# Substitutions in a minibinder against a Chryseobacterium AraC family regulator

A tyrosine near the end of a helix, following a phenylalanine and a valine, marked the binding site on this AraC family transcriptional regulator from Chryseobacterium. Its ring offered both a flat nonpolar face and a hydroxyl group. All structures and binding outcomes described here were computed, and none was measured.

Target sequence, possibly one domain of the protein: MDAHLHIDHKNDPKEHLESVSLVNRFTVILQRDYKTEKKVSHYADQLRVSSRKLTDMTEFVYGKSAKQMIIEKVTFECEKAIKFSSKTLSEIAFDLGFKDEGNFSNFVKKHSGKKPSDMREIAGKI

Starting minibinder, 89 residues: SKKKKELKRMIHKFFEILMVKGLLALFLRVQKAESEEEKERLRNAMFYYQSNMNDLEWDAEQALEGGDFEKVVEILKEALKDFIAVVEN

Predicted complex (target, then binder):
């Protein structure tokens, strides 16, 4: 396999550590800010890198763009709130930074494949 | 207090080290994986590990704020156990 003949020292352990460290810092900021900041540019700015560099690093480490990682974090938190809190869907939408319940419901349906009301009805069994 | 502030710094450093080293260990397995299915499983493990460590760090800081030092130690031991499981498997 000729790919090994063209591999230089770009993938050395030092580069791997730097990539993992940057992506770790991204996830720390994401944990802090995901409710109010859903744009890649916010996180890239906090890390003092371009959005392109941030996405290159998240793709290298996680196989996912920075945007995908933000969407997955927000989706996870939406599902958790729907299933395990007593808040109304409107209250959850507001708490997680959506314009209104419609915007929230569309987001959840798109990224979870189920309506929020359907998730809550199922979670309410037993 | 000055002592509580120093302990909080130590807790943060502890979790930062475990996070970066644990994620690196899993990432090196991703690099060696022979199938996309195995890479995806490992990347999901990275996501779970990261999420769990962030939750444990939050819990440890809350226990420290409440003066429950025995709970802090218990949480750090659990974090270390989870880290060892990642780096040894």
């Amino acid at each position: 396999m000729d790919a090994h003949l063209h591999i230089d020292h770009k993938n050395d352990p030092k580069e791997h550590l730097e990539s993992v460290s940057l992506v770790n810092r991204f996830t720390v900021i994401l944990q802090r800010d995901y409710k109010t900041e859903k744009k890649v540019s916010h996180y890239a700015d906090q890390l003092r890198v371009s959005s392109r560099k941030l996405t290159d690093m998240t793709e290298f480490v996680y196989g996912k763009s920075a945007k995908q990682m933000i969407i997955e974090k927000v989706t996870f938190e939406c599902e958790k709130a729907i299933k395990f809190s007593s808040k109304t869907l409107s209250e959850i939408a507001f708490d997680l930074g959506f314009k209104d319940e419609g915007n929230f419901s569309n987001f959840v349906k798109k990224h979870s494949g189920k309506k929020p009301s359907d998730m809550r009805e199922i979670a309410g069994k037993i | 207090s000055k002592k509580k502030k120093e302990l909080k710094r130590m807790i943060h450093k502890f979790f930062e080290i475990l996070m970066v080293k644990g994620l690196l260990a899993l990432f090196l397995r991703v690099q060696k994986a022979e199938s996309e299915e195995e890479k995806e499983r490992l990347r999901n493990a990275m996501f779970y590990y990261q999420s769990n460590m962030n939750d444990l760090e939050w819990d440890a800081e809350q226990a420290l704020e409440g003066g429950d030092f025995e709970k802090v130690v218990e949480i750090l031991k659990e974090a270390l156990k989870d880290f060892i499981a990642v780096v040894e498997n």

The binder's first helix lay against the target's His16, Leu17, Val20, Asn24, Phe60 and Val61. Its second helix met the target's Thr27, Gly63 and that tyrosine, Tyr62. Each variant was made from the best design so far, the incumbent, and compared with it. All substitutions were in the binder.

1. Changing methionine 46 to alanine made predicted binding much weaker. In the second helix, Met46 had rested against the target's Tyr62, which a lone methyl group probably could not reach. The variant could not be placed reliably on the target.

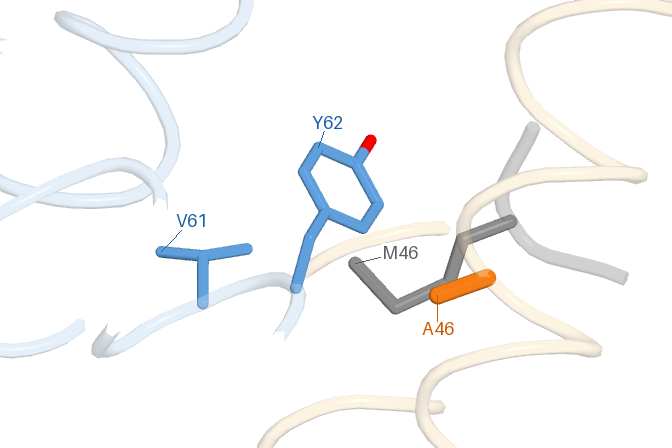
Methionine 46 to alanine near the target's Val61 and Tyr62, with the old side chain gray, the new one orange and target residues blue. Dashes in these pictures mark polar contacts in a single prediction; the text follows the consensus of the predictions, so the two can differ.

2. Glutamine 50 to asparagine, in the second helix, gave a far better predicted binder. Gln50 had hydrogen bonded to the target's Thr27 and Tyr62. Asn50 kept Thr27 but exchanged Tyr62 for Asn24, while the binder's Leu23 and Leu24 gained contacts. The shorter amide may have let both helices settle more snugly. This variant became the incumbent.

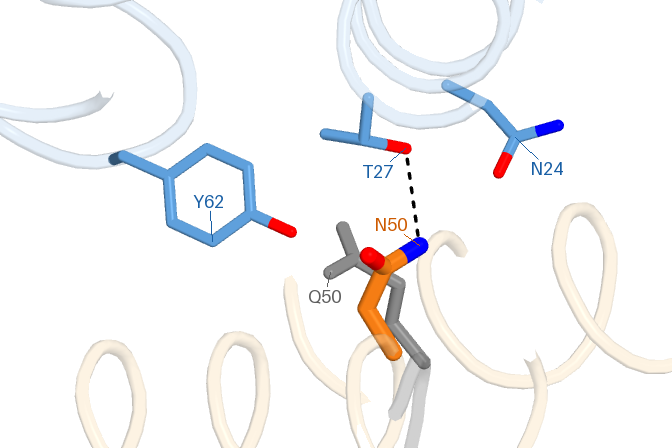
Glutamine 50 to asparagine, with the target's Asn24, Thr27 and Tyr62.

3. With phenylalanine 47 changed to glutamate, predicted binding was about the same. The ring had lain against the target's Glu72 and Phe76. Glu47 instead touched Tyr62 and formed a salt bridge with Lys64, but sat near the like charge of Glu72. Gains and losses apparently balanced, and the incumbent stayed.

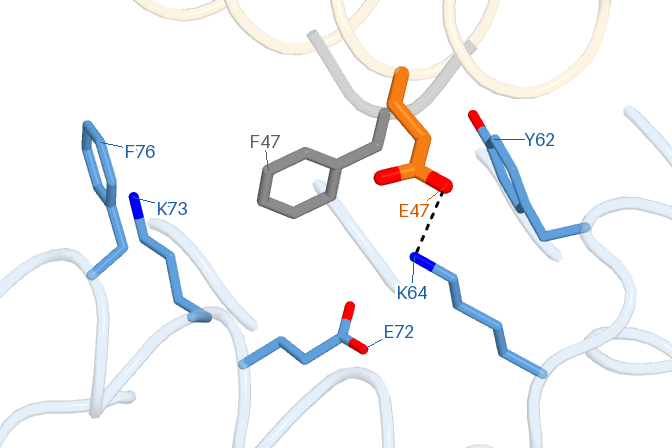
Phenylalanine 47 to glutamate, with the target's Tyr62, Lys64, Glu72 and Phe76.

4. Methionine 46 to isoleucine produced a much poorer predicted binder. The incumbent's methionine spanned the target's Val61 and Tyr62, whereas isoleucine reached only Tyr62. Its shorter, branched shape seemed a poor replacement for a flexible chain.

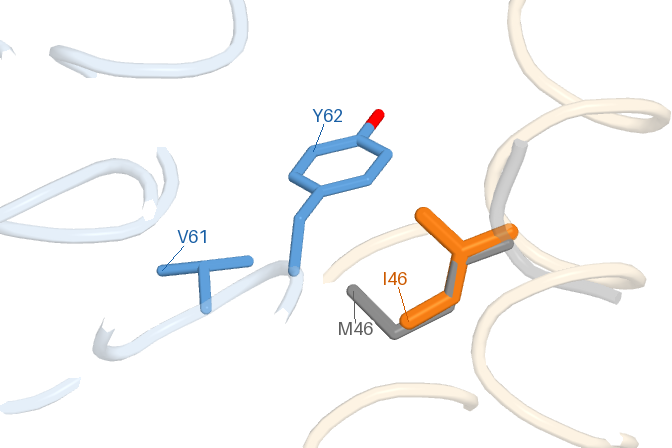
Methionine 46 to isoleucine, with the target's Val61 and Tyr62.

5. Replacing phenylalanine 27 with leucine greatly weakened predicted binding. From the first helix, Phe27 had contacted the target's His16, Val20, Phe60 and Val61. Leucine kept His16 and Phe60 but lost the valines, suggesting that it was too small to fill this largely nonpolar patch.

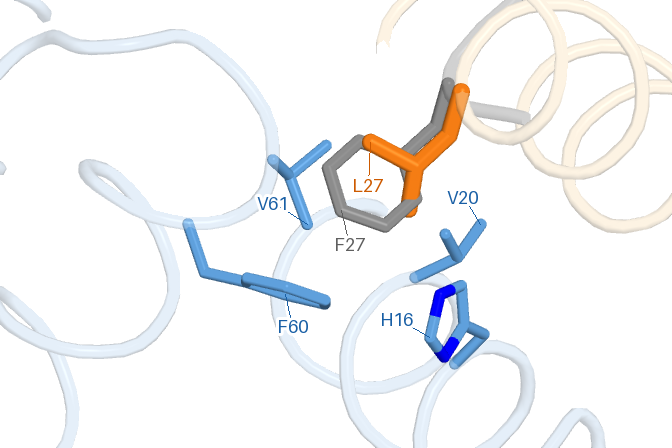
Phenylalanine 27 to leucine, with the target's His16, Val20, Phe60 and Val61.

6. Phenylalanine 27 to isoleucine also left predicted binding far weaker. No dependable arrangement of the complex emerged. Together with the leucine variant, this implied that the patch required a broad ring as well as hydrophobicity.

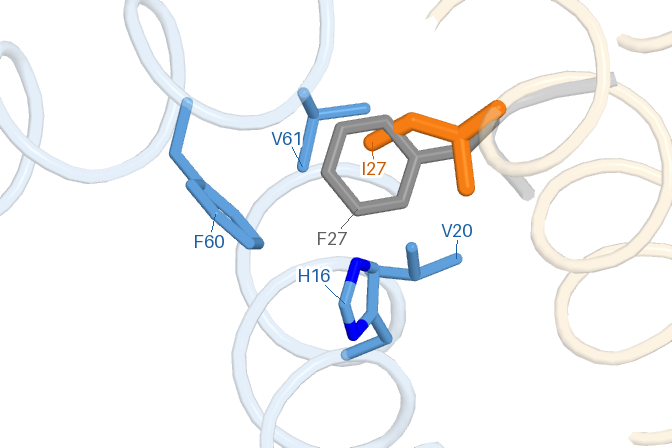
Phenylalanine 27 to isoleucine, with the target's His16, Val20, Phe60 and Val61.

7. The substitution of leucine 23 to tryptophan yielded a much poorer predicted binder. Leu23, in the first helix, had leaned on the target's Asn24. The bulky indole may have crowded the interface, although the variant's position was too uncertain to confirm this.

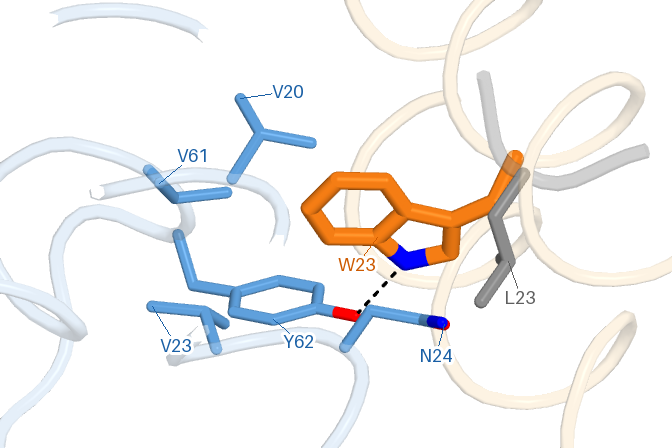
Leucine 23 to tryptophan, with the target's Val20, Val23, Asn24, Val61 and Tyr62.

8. Changing glutamine 31 to lysine left predicted binding essentially unchanged. This first-helix glutamine had only grazed the target's His16 and Phe60. Lysine also brushed Lys10 and Asn11, but engaged nothing firmly and was not retained.

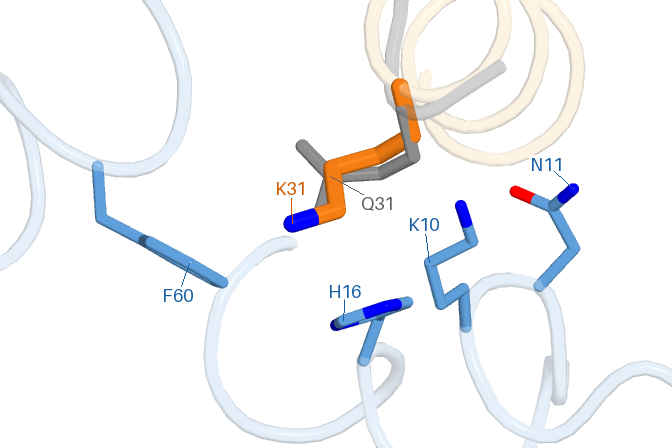
Glutamine 31 to lysine, with the target's Lys10, Asn11, His16 and Phe60.

9. Arginine 43 to tyrosine, combined with phenylalanine 47 to serine, made predicted binding much weaker. In the second helix, Arg43 had lain along the target's Tyr62 and Gly63, and Phe47 against Glu72 and Phe76. The variant found no reliable placement, and the loss could not be assigned to either substitution.

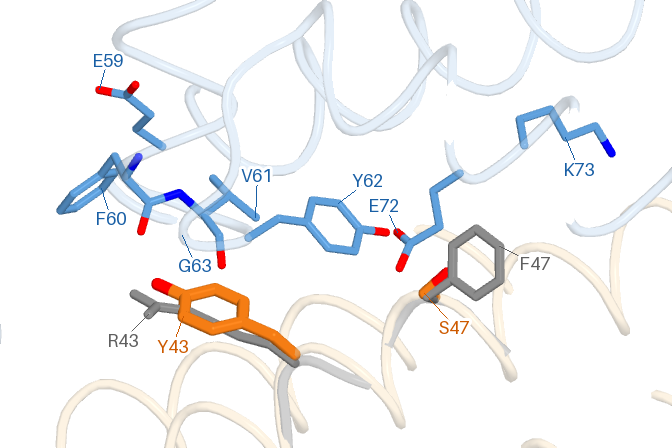
Arginine 43 to tyrosine and phenylalanine 47 to serine, laid onto the earlier design's pose, with target residues including Tyr62, Gly63 and Glu72.

10. A variant carrying valine 20 to threonine and phenylalanine 47 to tyrosine was a far poorer predicted binder. In the first helix, position 20 shifted its contact from the target's Asn24 to Ser21. Tyr47 left the target's Glu72 and Phe76 and only skimmed Tyr62. Each substitution added a hydroxyl to a nonpolar side chain, and either could have been costly.

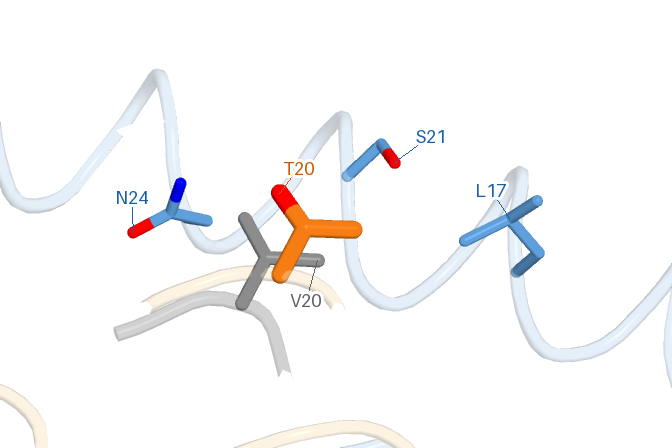
Valine 20 to threonine, with the target's Leu17, Ser21 and Asn24.

11. Predicted binding was much weaker after changing methionine 46 to valine. The variant had no well-defined position on the target. Like alanine and isoleucine, valine presumably lacked the reach to cover the target's Val61 and Tyr62 together.

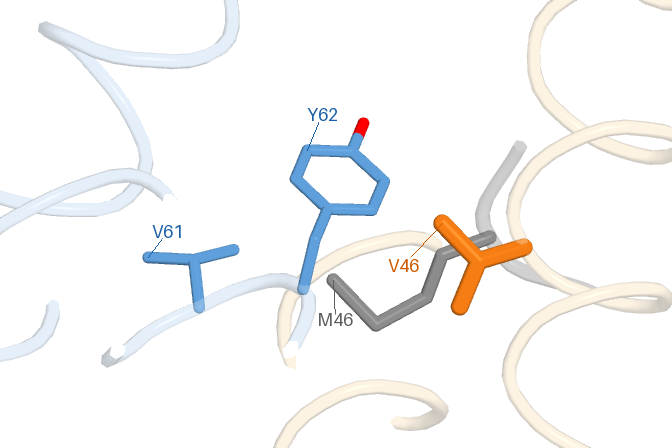
Methionine 46 to valine, with the target's Val61 and Tyr62.

12. Arginine 43 to leucine weakened predicted binding. Leucine still touched the target's Tyr62 but lost Gly63. It also could not donate the hydrogen bond to the Tyr62 backbone seen in the starting design, so length and polarity may both have mattered.

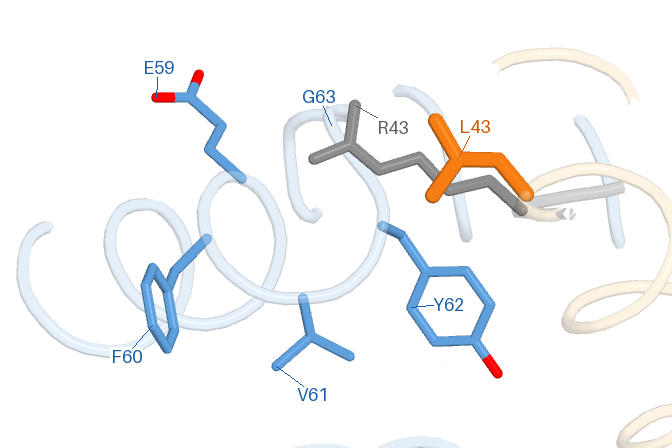
Arginine 43 to leucine, with target residues Glu59 through Gly63.

13. Changing serine 51 to asparagine strengthened predicted binding. The second-helix serine had scarcely reached the target's Phe76. Asparagine lay against that ring and hydrogen bonded to Lys73, so the larger polar group seemed to suit both neighbors. This variant became the incumbent.

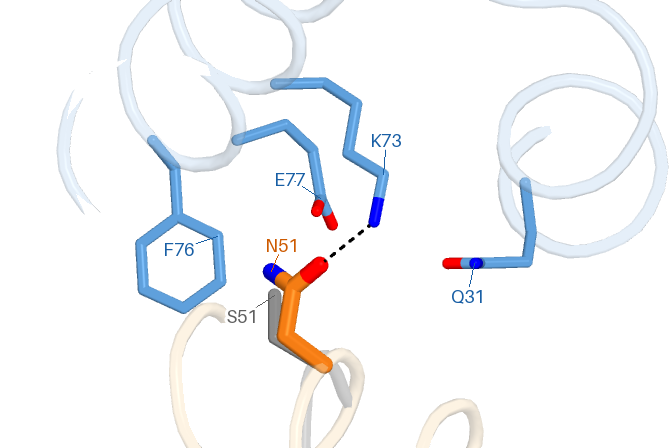
Serine 51 to asparagine, with the target's Gln31, Lys73, Phe76 and Glu77.

14. Asparagine 50 to phenylalanine gave a much poorer predicted binder. The ring touched the target's Thr27 and Lys73 but gave up the hydrogen bond to Thr27, and the binder's Leu23 lost the target's Asn24. A new hydrogen bond from the binder's Asn54 to the target's Gln31 evidently did not compensate.

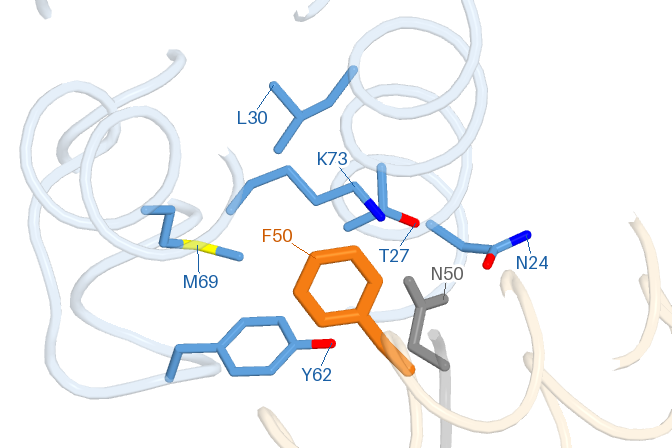
Asparagine 50 to phenylalanine, with target residues including Asn24, Thr27, Tyr62 and Lys73.

15. Valine 20 to tyrosine, together with phenylalanine 47 to tyrosine, made predicted binding far weaker. Tyr20 met the target's Val20 and Ser21 in place of Asn24. Tyr47 again left the target's Glu72 and Phe76, and the binder's Asn51 lost its bond to Lys73. Appearing in both this variant and variant 10 made Tyr47 suspect, but it was never tested alone.

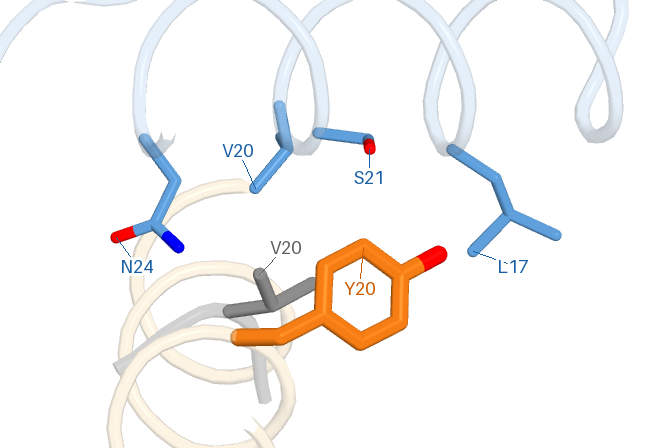
Valine 20 to tyrosine, with the target's Leu17, Val20, Ser21 and Asn24.

16. Pairing asparagine 44 to lysine with asparagine 50 to serine produced a poorer predicted binder. In the second helix, position 44 lost a faint contact with the target's Lys64, which formed a salt bridge with the binder's Glu40. Ser50 seemed too short to hydrogen bond to the target's Thr27. That was a plausible cause, though the pairing left it unproven.

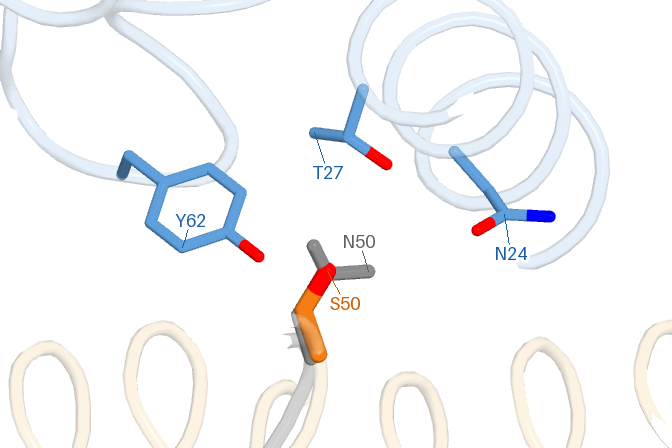
Asparagine 50 to serine, with the target's Asn24, Thr27 and Tyr62.

17. With glutamine 31 changed to arginine and glutamate 57 to leucine, predicted binding was stronger. Where glutamine had made only glancing contacts, Arg31 hydrogen bonded to the target's Asn11 and Lys10 backbone and rested against His16 and Phe60. Its flat guanidinium group could offer more hydrogen bonding and surface than lysine had. Leu57, in the second helix, lightly touched the target's Val28, where glutamate had made no lasting contact. The contributions could not be separated, and both substitutions entered the incumbent.

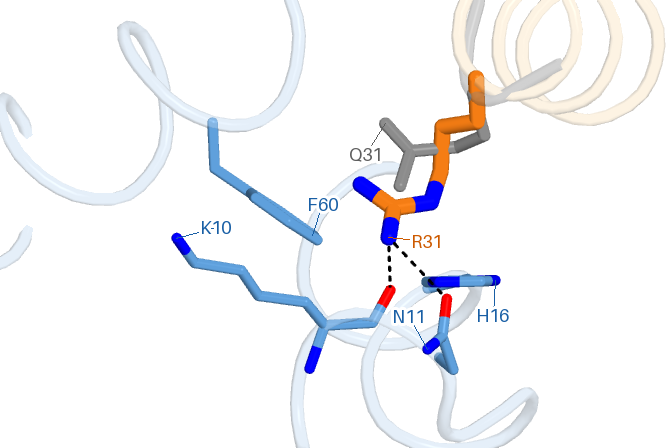
Glutamine 31 to arginine, with the target's Lys10, Asn11, His16 and Phe60.

18. Glycine 66 to lysine made no appreciable difference to predicted binding. Neither residue at this second-helix position kept contact with the target, and the incumbent stayed.

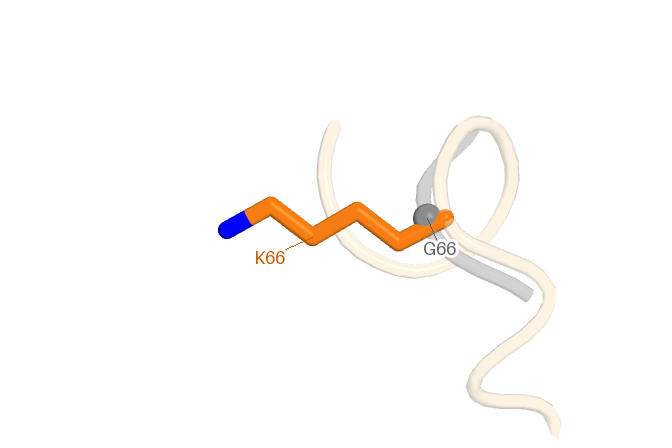
Glycine 66 to lysine, with no target residue close enough to be drawn.

The best design was variant 17, a far better predicted binder than the start, with a confidently modelled interface. It carried glutamine 31 to arginine, glutamine 50 to asparagine, serine 51 to asparagine and glutamate 57 to leucine.

Final sequence: SKKKKELKRMIHKFFEILMVKGLLALFLRVRKAESEEEKERLRNAMFYYNNNMNDLLWDAEQALEGGDFEKVVEILKEALKDFIAVVEN

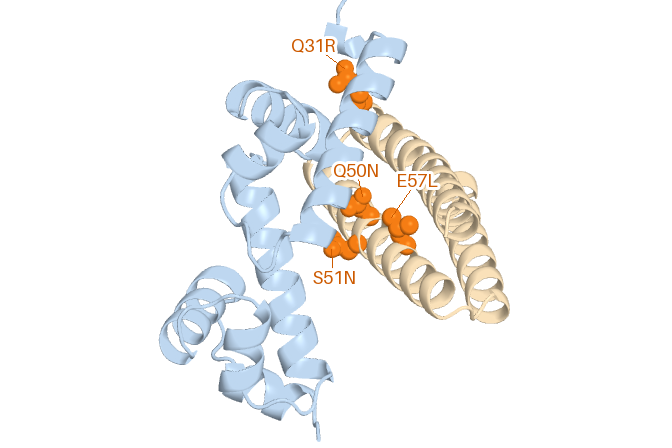
The final complex, with the target pale blue, the binder pale orange and the side chains that differ from the start as orange spheres.

The predictions favored a binder with a closely fitted nonpolar core. Its Phe27 supplied a broad ring for the target's His16, Val20, Phe60 and Val61, and its Met46 a long, flexible chain for Val61 and Tyr62. Beside them, binder position 23 suited leucine, and position 43 suited an arginine able to reach the target's Tyr62 backbone.

Around that core, the predictions favored hydrogen-bonding groups of the proper length: asparagine at binder position 50 for the target's Asn24 and Thr27, and at 51 for Lys73 and Phe76. Arginine at 31, reaching the target's Lys10 and Asn11, was favored in company with leucine at 57.

The choices to avoid, by these predictions, were shorter aliphatic side chains at binder positions 27, 43 and 46, tryptophan at 23 and phenylalanine at 50. Position 47 tolerated glutamate, but tyrosine or serine there, like serine at 50 and replacements at 20, appeared only in paired substitutions that weakened predicted binding.